# Interface edits in a minibinder against a TonB-dependent siderophore receptor

The target was a TonB-dependent siderophore receptor from Gammaproteobacteria.

Target sequence, possibly a single domain: PPAGKARSRGLELDMAGKVTDSLSLIGSYAYTDARLTEDPDNNGNDLPNVARHTAALFLSRDFGSTSLISGDEVKAGIGARYVGKRAGDAANSFWLDNYTVADAFIAWKMPLSGYQLKWQLNVKNLFDKTYYPSSANNLRIAIGEPRQVVLQGSIDF

Starting binder sequence: GSVEIEAEEDEDIRVYSVTIHFGGFIIRIKAEDEPLESDEEDVEKVPERQERRLERPAEFFQQ

Predicted starting complex, target first:
Amino acid sequence: PPAGKARSRGLELDMAGKVTDSLSLIGSYAYTDARLTEDPDNNGNDLPNVARHTAALFLSRDFGSTSLISGDEVKAGIGARYVGKRAGDAANSFWLDNYTVADAFIAWKMPLSGYQLKWQLNVKNLFDKTYYPSSANNLRIAIGEPRQVVLQGSIDF
Amino acid sequence: GSVEIEAEEDEDIRVYSVTIHFGGFIIRIKAEDEPLESDEEDVEKVPERQERRLERPAEFFQQ
């Protein structure tokens, strides 16, 4: 079949920095207008699986020492990802609901003579939300990953 | 503080950005206009880019 055309126009806002000495923020927002521009049946329709609005915000806090181990440091953070509704197909015949998914981490590091021991626990989809990130058609709709927990450790010397 | 302004035009793609450094903060504002073909490879770039942007704040865990 002949190839069609599309166009994506948008605006992205990103920010990062320290809000206080112990609190850091990373955020993003995007407005995306993506459409089919030359299509015999679907001209002017939204590109499937593309959200007009997306946003993410992550806050991280340095709690300093736990007082259990000299020189240790604990950090923790929480954030969320928002995805607006998306057309599920080129005909725009059905739509995938917007969703918000939260993520979190906690990290603990401790300096030892000549070494640094680090532990980090990461949680994606903290509240085990069911969501549908994409589709190929109304009979083939992807399901978002459930809550995932990853613990990792490392030693720096 | 400082303000940096960038403009890049590459054939049909237009990108303009402003980066602001203020008080330990960095703020970036970017506008883009990108023609695409509607084949699978080009069309998939847009949602893949959206997903990458959404995961970037969480991937920036402090060390």

All structures and binding changes were computed by a model that assessed predicted interfaces; none was measured.

## The paired strand and central helix

Following R28H+I29V+E34N, the binder was predicted to bind about as strongly as the starting design, which remained the reference. His28 lost arginine's salt bridges to target Glu12 and Asp14, and Val29 scarcely reached target Leu13. Positions 28 and 34 kept their backbone hydrogen bonds to the target, suggesting that strand pairing could tolerate different side chains.

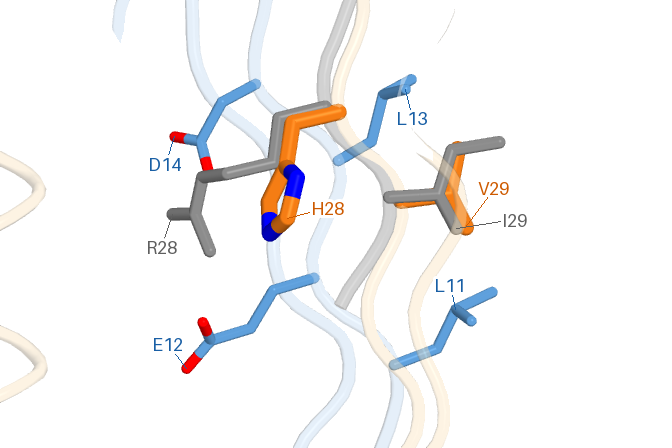
R28H and I29V near target Leu11 to Asp14, with old side chains gray, new ones orange and target residues blue. These views use one predicted model apiece and draw its polar contacts as dashes; only those that persist from model to model count as bonds in the text.

Introduced into the reference, I27T+L54W was a setback for predicted binding and was dropped. In the strand, the smaller, polar Thr27 lost its packing against target Met15. In the helix, Trp54 kept target Arg81 but exchanged Thr54 and Val83 for Ala56. Either the lost hydrophobic contact or the added bulk could have been responsible.

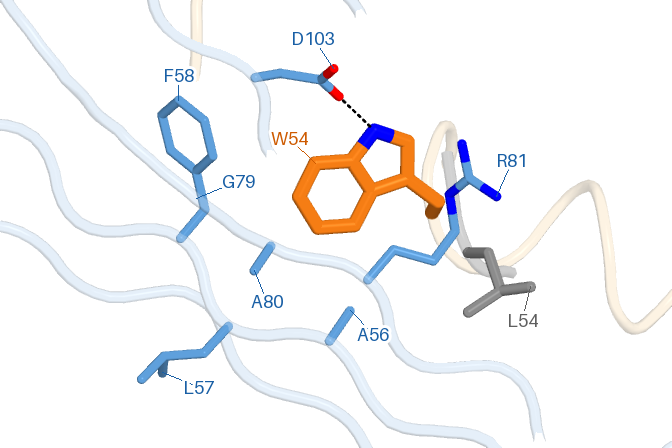
L54W near target Ala56, Phe58, Arg81 and Asp103.

Against the target, G24D+P57A made for a better predicted binder, which became the reference. Asp24, in a loop, gained a backbone hydrogen bond with target Lys18, while Ala57 gave up proline's packing against target Ile26 and Ala56. The benefit may have come from extended strand pairing or from removing a proline, which disrupts helical hydrogen bonding.

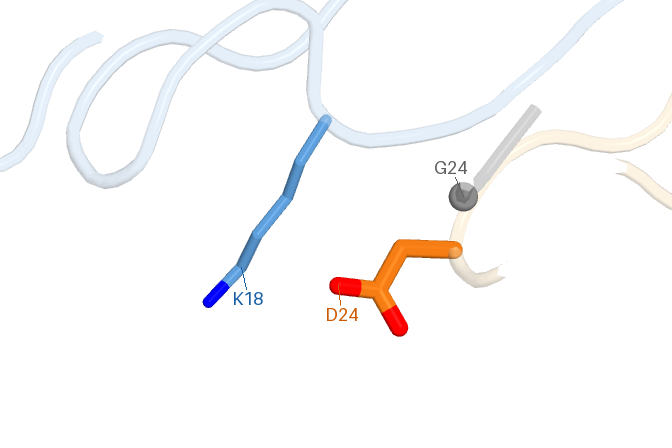
G24D beside target Lys18.

The main finding for I26T+R53A was that it weakened the modelled interaction, so it was not kept. Thr26 preserved the backbone bond to target Ala16. Ala53, however, lost arginine's salt bridges to target Glu12 and Asp14 and its hydrogen bonds to Leu13, Ser28 and Tyr29, and the binder shifted position. Arg53 probably anchored the helix at this acidic patch.

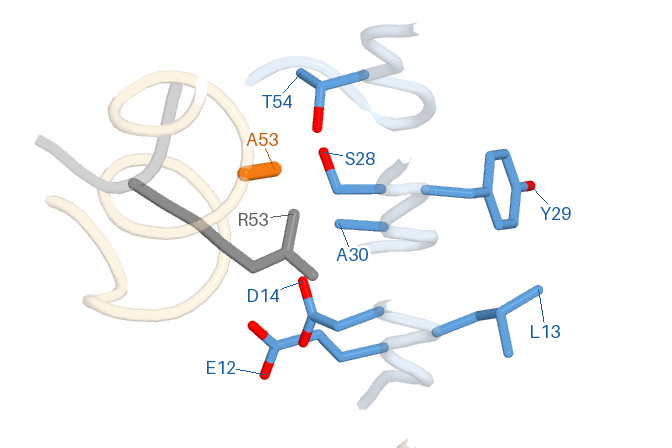
R53A near target Glu12, Asp14, Ser28 and Tyr29.

Following E37A+Q50M+L54F, the binder was expected to bind far more weakly, and the reference stood. Ala37 lost a salt bridge to target Lys5, and Met50 lost glutamine's hydrogen bond to the target Ala51 backbone. Phe54 packed more widely than leucine, reaching target Ala56, Arg81 and Val83, but apparently either fitted poorly or could not offset the polar losses.

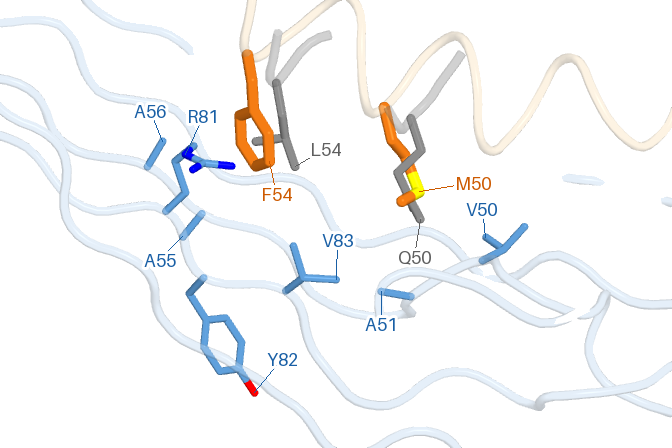
L54F and Q50M near target Val50, Ala51, Ala56, Arg81 and Val83.

## The strand ends and helix flanks

Introduced together, E32S+L36F+Q62Y improved computed binding and gave the new reference. Ser32 kept its backbone pairing while removing a negative charge near target Glu12. Phe36 packed against target Arg7 as well as Ala6. Tyr62 retained glutamine's contact with target Asn122, added packing against Phe105 and Lys124, and hydrogen-bonded to the backbone of Val123 instead of Ala104. Reduced repulsion and broader aromatic packing were both plausible contributors.

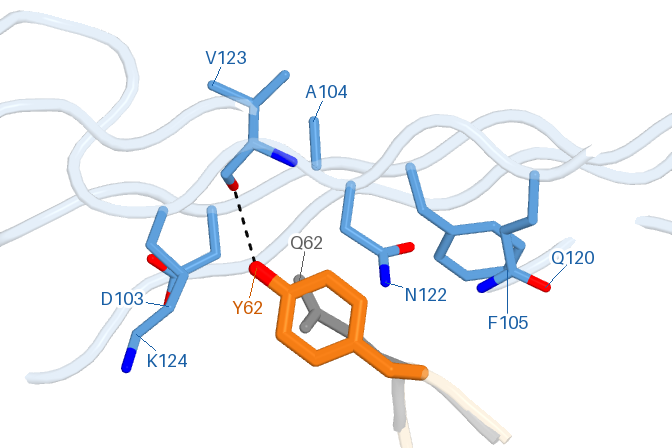
Q62Y near target Phe105, Asn122, Val123 and Lys124.

F25W+I27F+Q50N made for an essentially unchanged binder in the prediction and was not adopted. Trp25 reached beyond phenylalanine's contacts to target Lys18, Val19 and Leu25, and Phe27 settled against target Met15. The shorter Asn50 kept the hydrogen bond to target Thr32 but lost Val50 and Ala51. These gains and losses may have cancelled, or each may have mattered little.

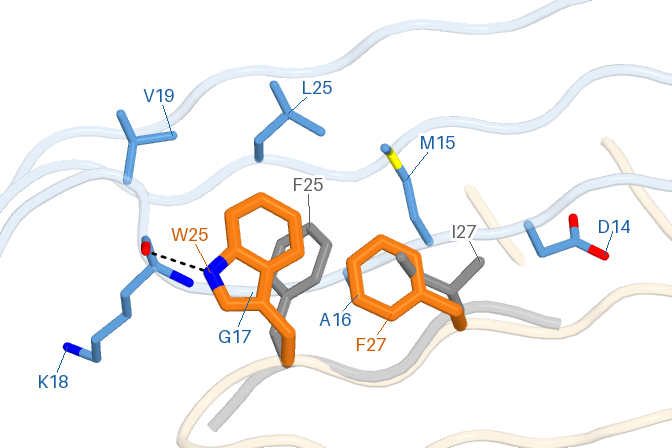
F25W and I27F near target Met15, Lys18, Val19 and Leu25.

The finding for F25W+I26T+L54S was that it left the modelled interaction much as it was, and the reference was retained. Trp25 again spread across the target strand, while Thr26 kept its backbone bond to target Ala16 but lost the packing there. Leu54 had only grazed the target in this reference, which may explain why serine was tolerated.

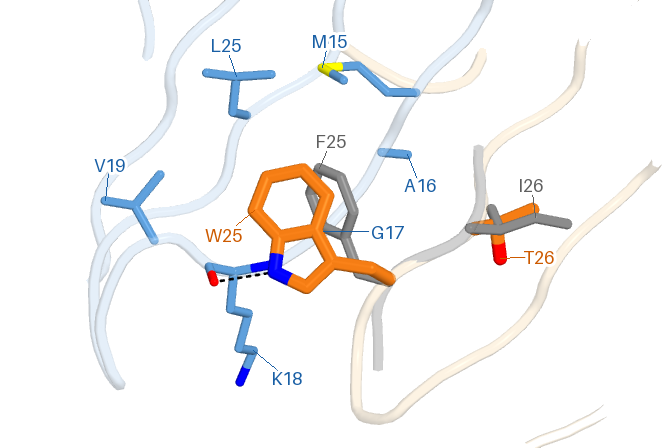
F25W and I26T near target Ala16, Lys18, Val19 and Leu25.

Following P35D+V43I+Q50N, predicted binding was about as strong as before, and the edits were set aside. Asp35, like proline, made little contact, and Ile43 met target Leu47 as valine had. Asn50 again lost target Val50 and Ala51 while holding Thr32, suggesting that a shorter amide could serve here.

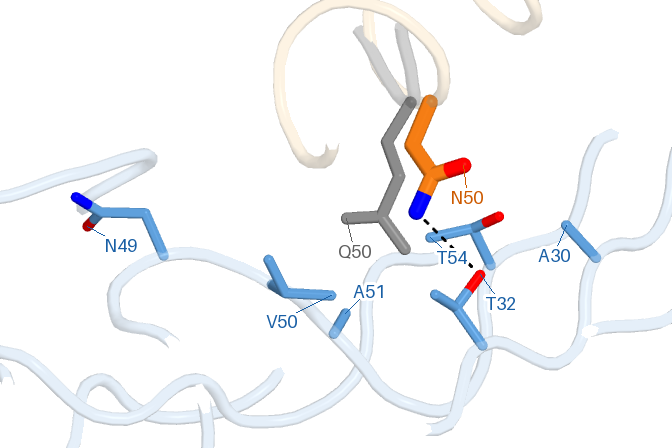
Q50N near target Thr32, Val50 and Ala51.

## The helix face and adjoining loop

Introduced into the reference, P47H+Q50M+R53Y was a large setback for computed binding and was discarded. His47 lost proline's contact with target Val50, and Met50 lost glutamine's hydrogen bonds to target Thr32 and Ala51. Tyr53 lay against target Thr54, Arg81 and Val83 instead of bridging Glu12 and Asp14. An uncharged ring seemed a poor substitute for arginine, although its effect was not isolated.

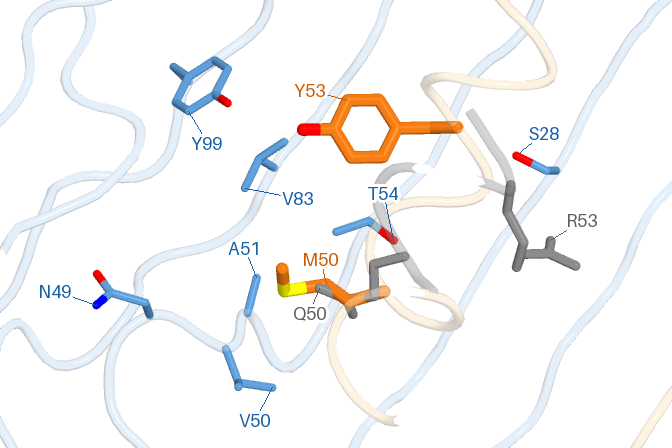
R53Y and Q50M near target Ser28, Val50, Ala51 and Thr54, with the old binder superimposed on the new pose.

Against the target, P47L+R53S+F61A made for a much worse predicted binder and was not retained. Leu47 preserved proline's contacts, but Ser53 fell short of the acidic patch. Ala61 vacated the surface that phenylalanine had covered, including target Phe58, Gly77, Ile78 and Phe105. The helix had probably lost both a charged and a hydrophobic anchor.

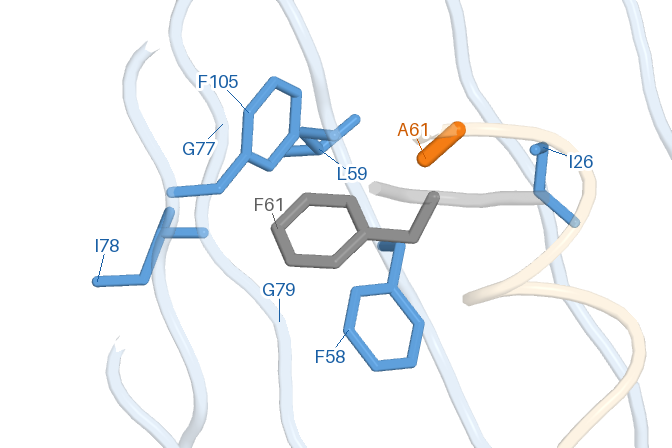
F61A near target Phe58, Gly77, Ile78 and Phe105.

The key result for A31N+S38Y+R53L was that it greatly weakened the modelled interaction, leaving the reference in place. Position 31 remained peripheral. In the loop, Tyr38 traded serine's side-chain hydrogen bonds for wider packing that reached target Pro2, Leu36 and Leu47. Leu53 could not reproduce arginine's salt bridges or hydrogen bonds, again a likely cause of the decline.

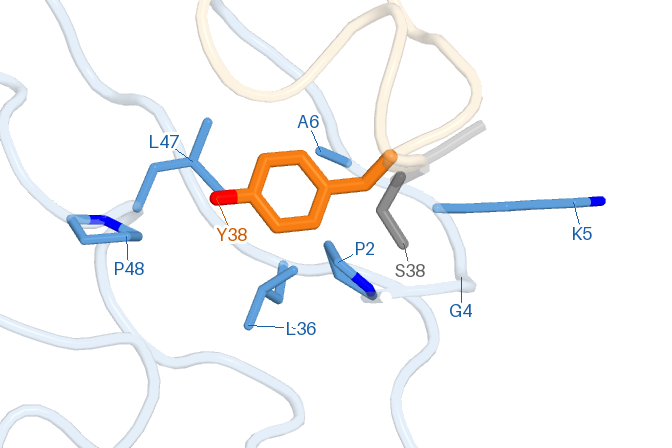
S38Y near target Pro2, Lys5, Leu36 and Leu47.

## The edges of the interface

Following F25W+P35D+A58I, the binder was predicted to bind more strongly and became the reference. Trp25 made its broader contacts, including a hydrogen bond to the target Lys18 backbone, and Asp35 now formed a salt bridge with target Arg7. Where alanine had made little contact, Ile58 packed against target Phe58, Asp103 and Lys124. Because F25W and P35D had each appeared in neutral designs, A58I was a plausible contributor, but it was never tested alone.

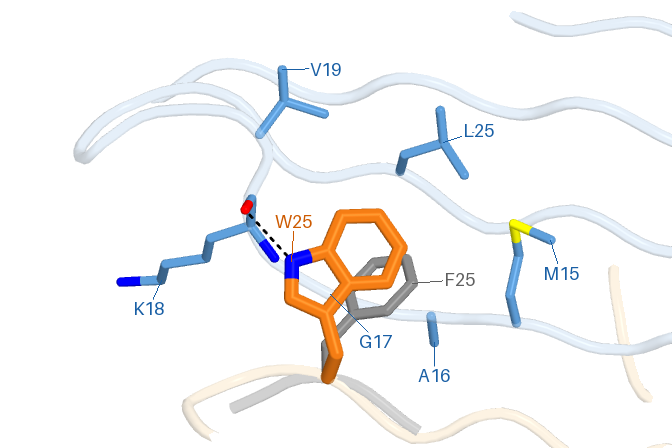
F25W near target Met15, Lys18, Val19 and Leu25.

Introduced into this reference, I27F+S38V+R53A set predicted binding back and was dropped. Phe27 gained packing against target Met15, and Val38 exchanged serine's side-chain hydrogen bonds for contact with target Ala6 and Leu36. Ala53 made no lasting contact, and the added packing apparently did not compensate for arginine's polar network.

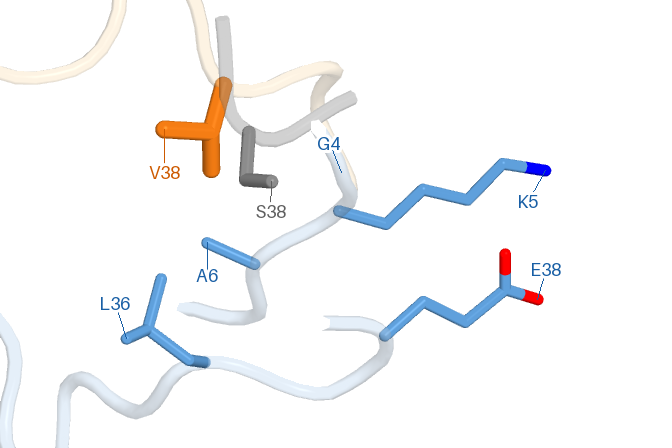
S38V near target Gly4, Lys5, Ala6 and Leu36.

W25F+Y62D made for a worse binder in the model and was not carried forward. Phe25 no longer reached target Lys18 or Val19. Asp62 kept only the backbone hydrogen bond to target Gln120, losing tyrosine's contacts with Phe105 and Asn122 to Lys124. Since designs exchanging phenylalanine for tryptophan at position 25 had sometimes been neutral, losing tyrosine seemed the likelier cause.

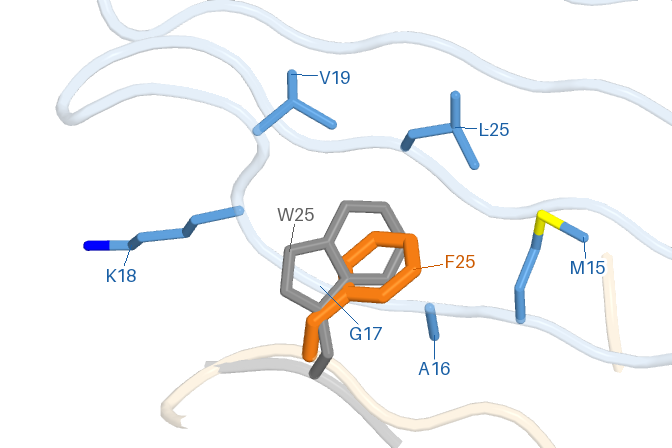
W25F near target Met15, Lys18, Val19 and Leu25.

The result for I26T+E37D was that it left the computed interaction about the same, so the reference stood. Thr26 stopped packing against target Ala16 but kept the backbone bond, and Asp37 formed a salt bridge to target Lys5 that glutamate lacked in this reference. The effects may have been small or offsetting.

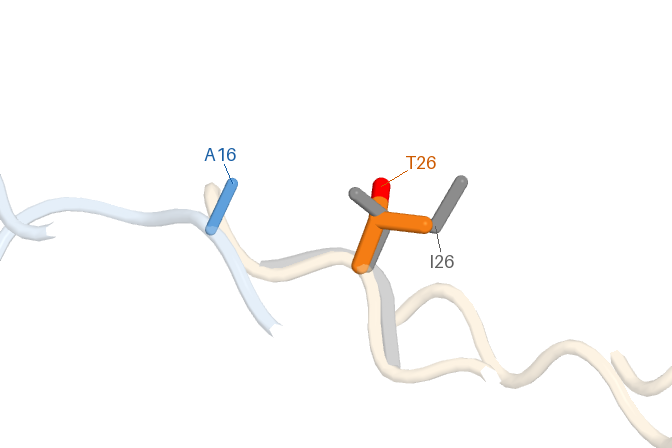
I26T beside target Ala16.

## The whole interface

The best design carried G24D+F25W+E32S+P35D+L36F+P57A+A58I+Q62Y. It was predicted to bind far better than the starting binder, and its interface was modelled with confidence.

Final binder sequence: GSVEIEAEEDEDIRVYSVTIHFGDWIIRIKASDEDFESDEEDVEKVPERQERRLERAIEFFYQ

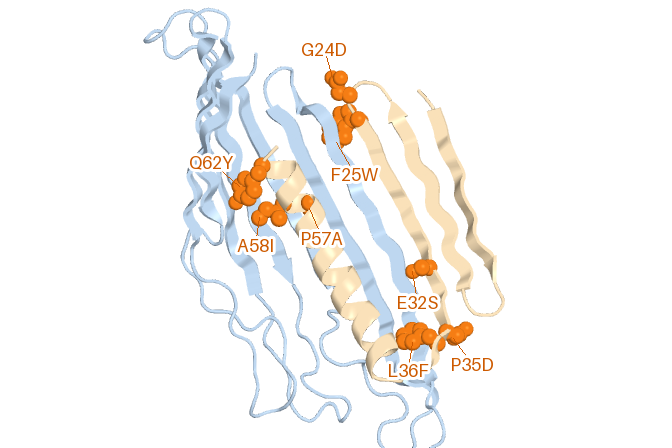
The final complex, with the target pale blue, the binder pale orange and side chains that differ from the start as orange spheres.

The predictions favored a binder that paired a strand with the target's sheet and laid a helix across its face. Backbone bonds from alternating binder positions 26 to 38 carried the pairing, and several side chains there tolerated replacement. The favored strand had uncharged Ser32 near target Glu12, acidic Asp33 and Asp35 near target Arg7, and aromatic Trp25 and Phe36, with Asp24 and small, polar Ser38 in the flanking loops.

On the binder helix, the predictions favored Arg53 against target Glu12 and Asp14, an amide side chain at position 50, and nonpolar residues at 43, 46 and 47. Toward the C-terminus, they favored Ala57 followed by hydrophobic Ile58 and aromatic Phe61 and Tyr62, which covered the region around target Phe58 and Phe105.

Every design that replaced Arg53 had weaker predicted binding, as did those with methionine at 50, an aromatic ring at 54, alanine at 61 or aspartate at 62. The predictions argued for avoiding these changes, most consistently the loss of Arg53, although each was tested only alongside other edits.